# Reading a Binder Interface on a DUF5104 Domain Protein

## The site and the starting design

The target is a DUF5104 domain-containing protein from Bacillota, and its site poses a mixed chemical problem. Greasy and aromatic side chains lie close to acidic ones, beside a strand rich in serine. A binder must cover the first, answer the charge of the second and pair with the third.

Target sequence: MKKVLLFSSVIMILGLTGCSNKYFNDWFSSEQNETDKICQQVIEAYKQQDSEKLKSLFSEESKKNIENLDTEISAFFDYIEGSIQSFEGDCASSSESNYGKRKTELDGMYLILTEKERYCMNFYMYSEDDENAQNVGIYKIEIALESEVAEDNFIWDNPPNGIFVGGQN

Starting binder, a minibinder of 87 residues: MIYEIEIVLRDESRSPPREVVFKARARDEEVFLELVDSLRDLFEEFEEETGGEMVDEILEKLEKGFFRIVRRYWRVEVKVKREEEEQ

This is the structural model for those sequences.
Amino acid sequence: MKKVLLFSSVIMILGLTGCSNKYFNDWFSSEQNETDKICQQVIEAYKQQDSEKLKSLFSEESKKNIENLDTEISAFFDYIEGSIQSFEGDCASSSESNYGKRKTELDGMYLILTEKERYCMNFYMYSEDDENAQNVGIYKIEIALESEVAEDNFIWDNPPNGIFVGGQN
Amino acid sequence: MIYEIEIVLRDESRSPPREVVFKARARDEEVFLELVDSLRDLFEEFEEETGGEMVDEILEKLEKGFFRIVRRYWRVEVKVKREEEEQ
């Protein structure tokens, strides 16, 4: 599995930067708006403890590759402590045109603040896939304490599909 | 400081050309450089022998703001923007 095709490896190392919508005038307004909207929906699902809402954000293809998404969602909701007060983040996108068919990946890299903790959360999704519409949606969410992500030996070493909580060392 | 990059990679050996557009935005220079460095595998997928050297060339030329790297079968166009936060 190549690192460039999985933006997650780079994003894991780099997930502490802040970004607001006012920084995107010309190049990123639509991509940042889309990742912010997805982040908001993930947060709302957590606030409402709504497993079905969070599950609905995942692509049909990723659901086939996740053995027990309900269990992973429950772990995700249990991992976050407190009421979410704010979020901010960065984004990256990769769009391919191949024989007239498009495939677009969007990655969101967010700092989420609660009254108790600070979390770095990444999500990875496809927003377009002309060859495989079942790929459209989130395929991976990973979250860890900001303090863990800041450690020199931290890496996001998670499988391609699923929801993963806590850091790997 | 906000760092933004757009990279267009075109494989001219094909008709129509295969095209990948990569965009990234980061508020930290180290984060930004790591995002660019992460493209090595993508570039090696397009050209196994010289793809990594091309990422090195991109990293060396970031200060230029706009440049192209042209090879026999593929082209890379890079645009880099640095912005201060609004006052």

Strand 2 of the binder runs along the target strand. The backbones of Glu19, Val21, Lys23 and Arg25 hydrogen-bond with those of target Ser97, Ser95, Ser93 and Cys91. Binder Lys23 also forms a salt bridge with target Glu31, and Arg18 forms one with target Glu96. Helix 1 offers little, chiefly Leu42 against target Val4.

All structures and binding effects here are computed with a model, not measured. Each mutant is built on the incumbent, the best design so far, and replaces it only if its predicted binding is better.

## The pairing strand and helix 1

Variant: aspartate in place of Glu19 and leucine in place of Ala26, both on strand 2. Predicted verdict: destabilizing for binding. The incumbent stays. Asp19 keeps the backbone hydrogen bond with target Ser97, and Leu26 gains contact with target Leu14, where Ala26 only grazed Asp90. The pose shifts, and Arg14 gains a hydrogen bond to target Tyr99. These contacts do not explain the setback.

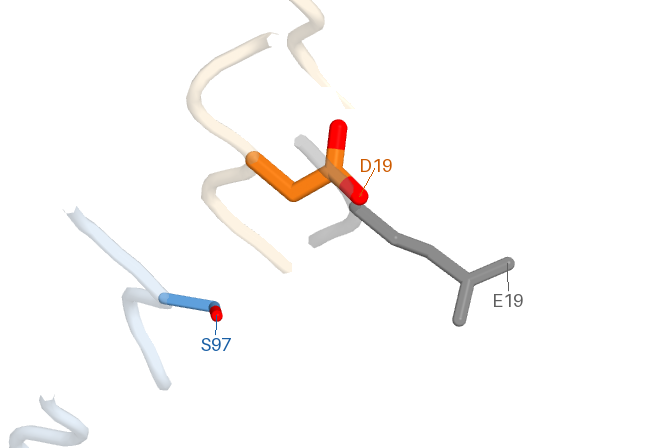
Aspartate in place of binder Glu19, near target Ser97; the old side chain is gray, the new one orange and the target blue. The close-ups each come from a single predicted structure, whose polar contacts are dashed; a bond that most other predictions lack is treated as absent in the text.

Checked in silico, glutamine in place of Arg14, in a loop, with phenylalanine in place of Leu35, on helix 1, looks like a binder upgrade. This mutant becomes the incumbent. Gln14 keeps the hydrogen bond to target Asn98 and the contact with Tyr99. Leu35 had no lasting contact, whereas Phe35 rests against target Phe7 and Met109, probably because its ring is larger. Arg25 also gains a hydrogen bond to target Gln32, and Val31 meets Met109. The two mutations came together, so neither can claim the gain.

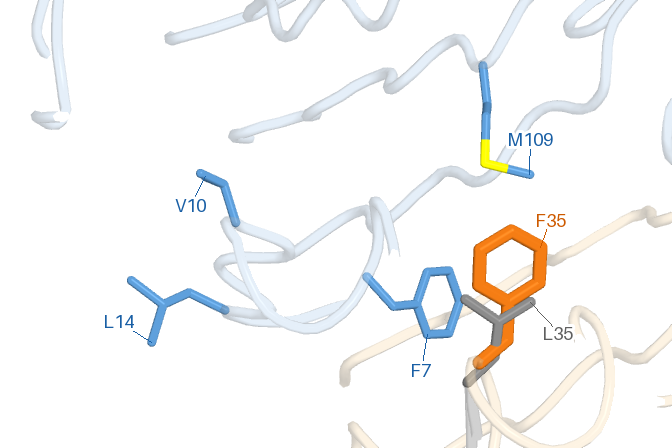
Phenylalanine in place of binder Leu35, with target Phe7, Val10, Leu14 and Met109.

Were the incumbent to take on leucine in place of Phe22, on strand 2, and aspartate in place of Phe35, the predicted result would be a large loss of binding. The incumbent stays. Phe22 lies against target Ala92, while Leu22 moves to Ser94. Asp35 loses both Phe7 and Met109, plausibly because a small charged group suits greasy neighbors poorly. Arg25 loses its bonds to Gln32 and Cys91, and Arg27 its hydrogen bond to the backbone of Gly89.

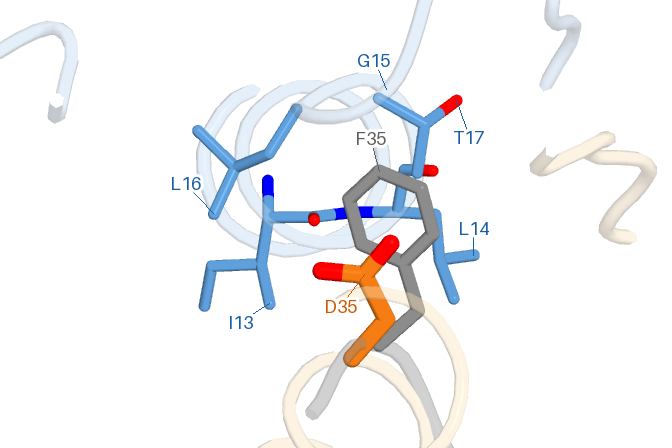
Aspartate in place of binder Phe35, the old binder laid onto the new pose, with target Ile13, Leu14, Gly15, Leu16 and Thr17.

## From Ser95 to Glu105

Summary for isoleucine in place of Val20, on strand 2, and lysine in place of Phe46, on helix 1: a predicted improvement. This is the new incumbent. Val20 only brushed target Ser95, but the larger Ile20 rests against Glu96. Phe46 touched nothing steadily; Lys46 forms a salt bridge with the same Glu96, as opposite charges allow. The credit is shared.

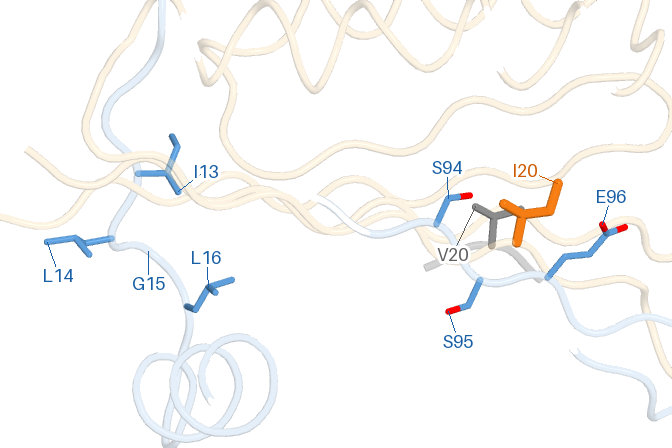
Isoleucine in place of binder Val20, with target Ile13, Leu14, Gly15, Leu16, Ser94, Ser95 and Glu96.

Variant: isoleucine in place of Val21, on strand 2, and tyrosine in place of Phe32, on helix 1. Predicted verdict: destabilizing for binding. The incumbent is unchanged. Ile21 keeps the backbone bond with target Ser95, and position 32 has no steady contact either way. The damage appears nearby: Phe22 and Ala24 lose target Ala92, and Arg25 loses its backbone bond with Cys91. New contacts, Ile2 with Phe24 and Arg25 with Asp90, evidently do not compensate.

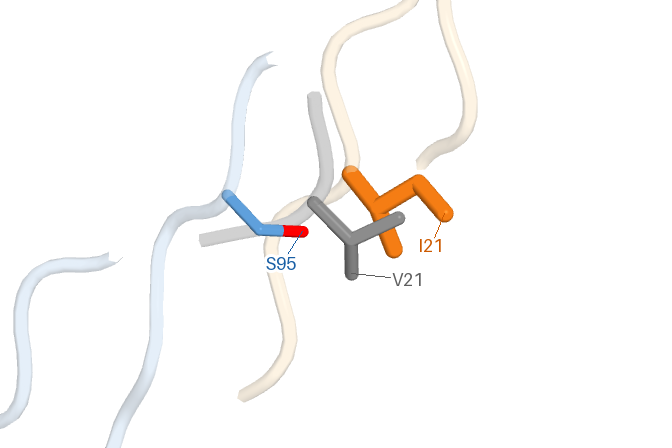
Isoleucine in place of binder Val21, beside target Ser95.

Checked in silico, arginine in place of Glu45, on helix 1, with proline in place of Tyr73, in a loop, looks like a binder upgrade. It is carried forward. Glu45 had no steady partner, whereas Arg45 forms a salt bridge with target Glu105; reversing the charge likely makes that possible. Position 73 stays out of contact. Glu34 also reaches Val4, and Leu42 reaches Ser94.

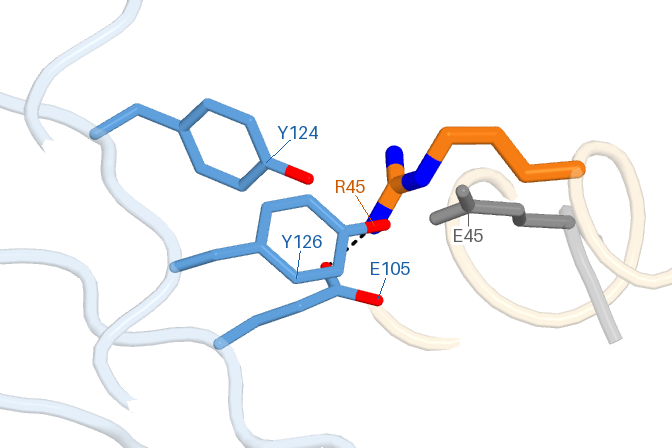
Arginine in place of binder Glu45, with target Glu105, Tyr124 and Tyr126.

Were the incumbent to take on methionine in place of Arg18, on strand 2, and tyrosine in place of Glu86, near the chain end, the predicted result would be no real change in binding. The incumbent stays. Met18 gives up the salt bridge with target Glu96 but still lies against Glu96 and Asn98, so its length may make up for the lost charge. Position 86 touches nothing before or after.

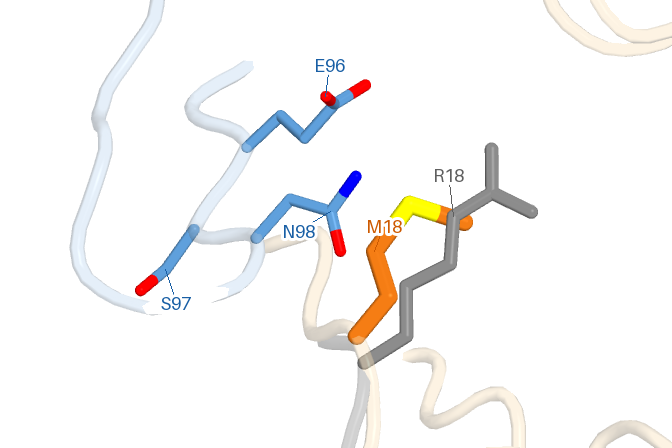
Methionine in place of binder Arg18, the old binder laid onto the new pose, with target Glu96, Ser97 and Asn98.

## The middle of the sheet and helix 1

Summary for histidine in place of Lys23, arginine in place of Glu34, leucine in place of Phe35 and glutamine in place of Glu86: a large predicted setback. The incumbent holds. His23 keeps the backbone pairing with target Ser93 and its place by Phe28, but a hydrogen bond replaces the salt bridge with Glu31. Arg34 loses Val4. Leu35, smaller than phenylalanine, keeps Cys91, Ala92 and Met109 but loses Asp90. Which change costs most cannot be told.

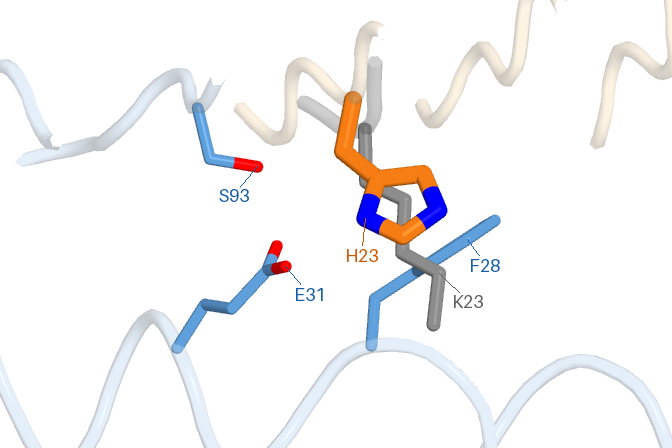
Histidine in place of binder Lys23, the old binder laid onto the new pose, with target Phe28, Glu31 and Ser93.

Variant: alanine in place of Ile20 and arginine in place of Lys46. Predicted verdict: strongly destabilizing for binding. The incumbent remains. Ala20 is probably too small to rest against target Glu96 as Ile20 did. Arg46 carries the same charge as lysine yet loses the salt bridge with Glu96, so charge alone does not secure it. Phe35 also loses Asp90 and Cys91.

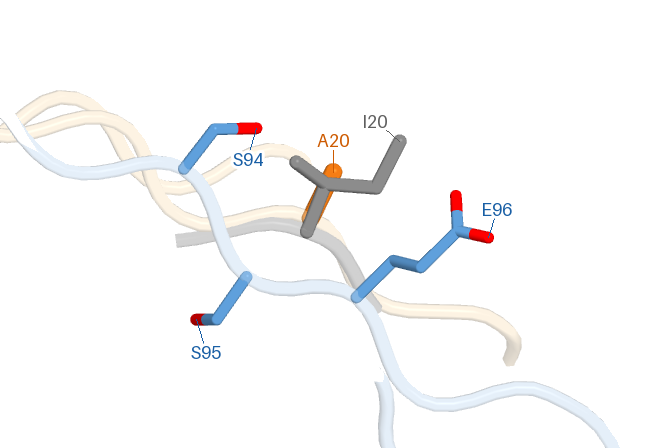
Alanine in place of binder Ile20, with target Ser94, Ser95 and Glu96.

Checked in silico, glycine in place of Gln14, leucine in place of Phe35, glutamate in place of Arg45 and aspartate in place of Glu53, on helix 2, together look like a severe binder downgrade. The incumbent stays. Gly14, with no side chain to offer, loses target Asn98 and Tyr99. Leu35 keeps only Met109, and Glu45 loses the salt bridge with Glu105. Position 53 is out of contact throughout. The losses cannot be weighed separately.

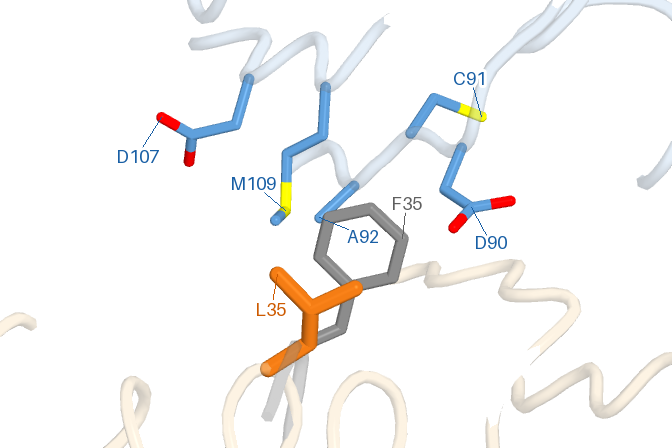
Leucine in place of binder Phe35, with target Asp90, Cys91, Ala92, Asp107 and Met109.

Were the incumbent to take on leucine in place of Ala24 and histidine in place of Ala26, both on strand 2, the predicted result would be a large loss of binding. No change is kept. Leu24 still meets target Ala92, and His26 adds Met109 to Asp90. Yet Phe35 loses Asp90 and Cys91, and Phe22 trades Ala92 for Ser94. The bulkier side chains may be disturbing their neighbors.

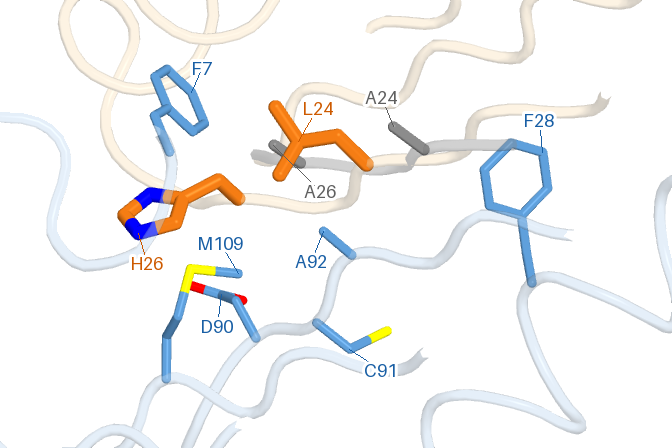
Leucine in place of binder Ala24 and histidine in place of Ala26, with target Phe7, Phe28, Asp90, Cys91, Ala92 and Met109.

## The outer strands and the chain end

Summary for tyrosine in place of Ile2, on strand 1, and histidine in place of Glu86: a neutral change, as predicted. The incumbent stays. Neither position has a steady target contact before or after, which fits the flat result.

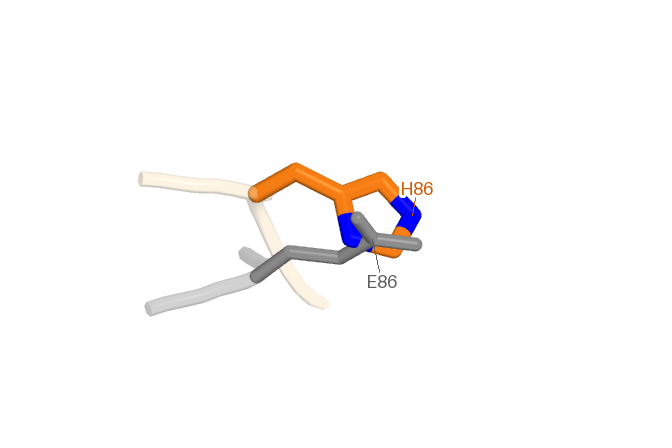
Histidine in place of binder Glu86, the old binder laid onto the new pose, with no target residue close enough to be drawn.

Variant: isoleucine in place of Glu48, in a loop, arginine in place of Lys61 and glutamate in place of Lys64, on helix 2, and lysine in place of Glu83, on strand 4. Predicted verdict: stabilizing for binding. This mutant becomes the incumbent. Only position 83 gains a contact of its own: Lys83 lies against target Phe24, perhaps helped by its long, partly greasy chain. Lys46 adds a salt bridge with Glu105, while Glu34 loses Val4. The other three may still contribute, unseen in the contacts.

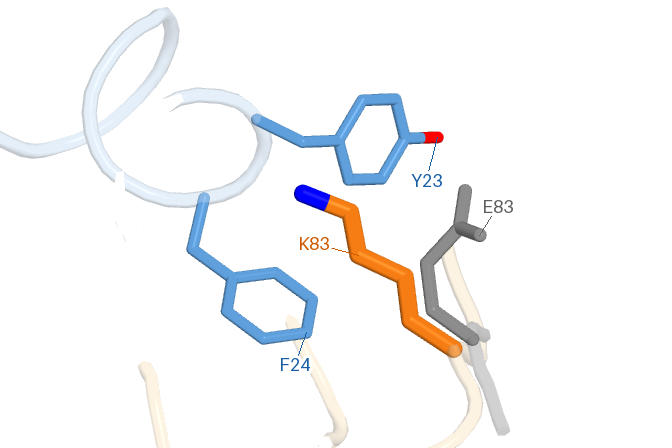
Lysine in place of binder Glu83, with target Tyr23 and Phe24.

## Helix 1 and both flanks of the sheet

Checked in silico, alanine in place of Arg18 and alanine in place of Val31, on helix 1, look like a severe binder downgrade. The incumbent stays. Ala18 is likely too short to hold target Glu96 and Asn98. Ala31 still meets Met109. Elsewhere, Ile20 loses Glu96, and Lys46 loses its salt bridge with Glu105.

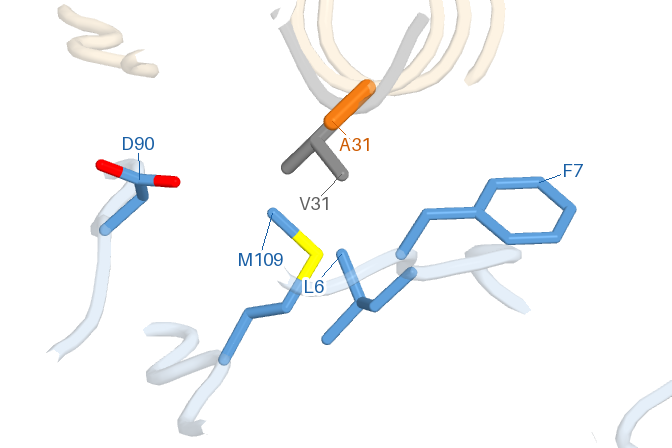
Alanine in place of binder Val31, with target Leu6, Phe7, Asp90 and Met109.

Were the incumbent to take on arginine in place of Leu42, on helix 1, and glutamine in place of Glu84, near the chain end, the predicted result would be no real change in binding. The incumbent stays. Arg42 gains a hydrogen bond to target Ser94 and a salt bridge with Asp107, a natural match of charges. Against that, Phe35 loses Met109 and Lys46 loses its contact with Glu96. Gln84 gives up a faint touch on Phe24.

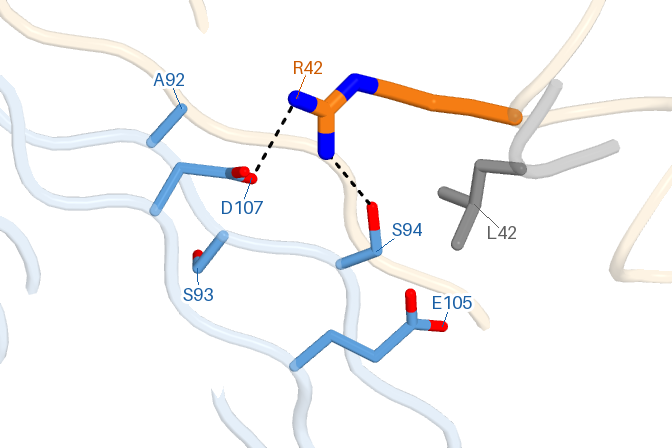
Arginine in place of binder Leu42, with target Ala92, Ser93, Ser94, Glu105 and Asp107.

Summary for tryptophan in place of Glu4 and phenylalanine in place of Glu6, both on strand 1: a neutral change, as predicted. The incumbent stands. Trp4 keeps target Phe28 but loses Trp27, and Phe6 leaves Trp27 for Tyr23 and Phe24. Aromatic contacts are exchanged rather than clearly added.

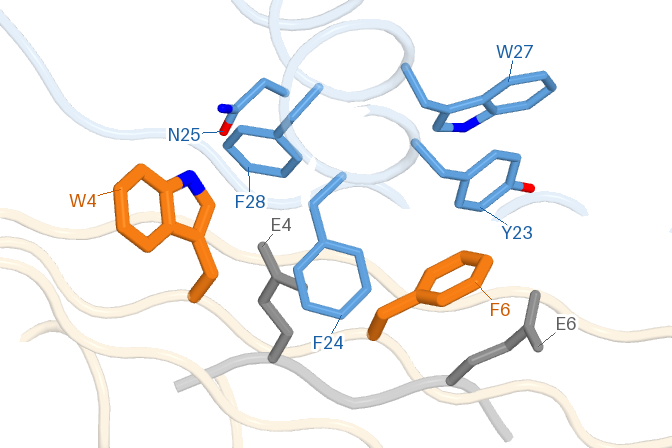
Tryptophan in place of binder Glu4 and phenylalanine in place of Glu6, with target Tyr23, Phe24, Asn25, Trp27 and Phe28.

The best design overall is therefore the mutant that brought in Lys83, with the earlier gains beneath it. Its predicted binding is far better than that of the starting design, and the model is confident of the interface.

Final binder: MIYEIEIVLRDESQSPPREIVFKARARDEEVFLEFVDSLRDLFERKEIETGGEMVDEILERLEEGFFRIVRRPWRVEVKVKRKEEEQ

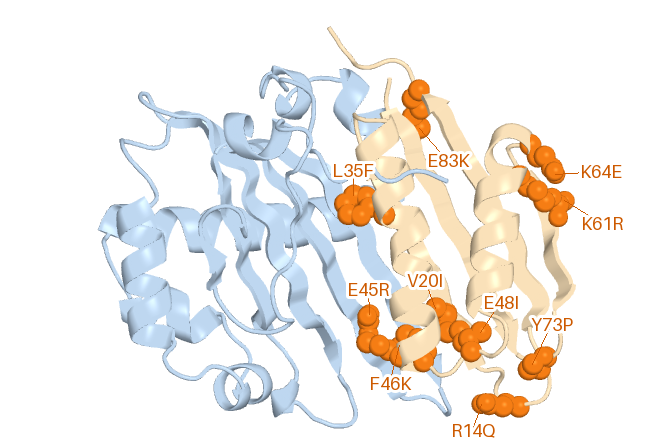
The whole final complex, target pale blue and binder pale orange, with side chains that differ from the start as orange spheres.

## What this target wants from a binder

The predictions favor a paired strand flanked by a greasy contact and basic side chains. Most mutations came in groups, so these lessons are inferences.

On helix 1, position 35 wants a large aromatic. Phenylalanine arrives with a gain, while leucine and aspartate appear only in mutants predicted to be much worse. Positions 45 and 46 favor arginine and lysine respectively, facing target Glu105 and Glu96; glutamate at 45 is best avoided. Position 42 accepts leucine or arginine.

On strand 2, position 20 favors isoleucine over valine or alanine. Position 18 needs length more clearly than charge, since methionine holds level and alanine does not. Alanine looks the safest choice at 24 and 26, where bulkier residues came only with losses. Valine at 21 and lysine at 23 are also worth keeping, though their alternatives were never tested alone.

In the loop, glutamine at 14 serves Asn98 and Tyr99, and glycine gives both up. At the edge, lysine at 83 suits Phe24, while positions 2, 4 and 6 tolerate aromatics without predicted benefit. Above all, avoid small or acidic side chains where the target offers a greasy surface, and avoid disturbing the strand pairing.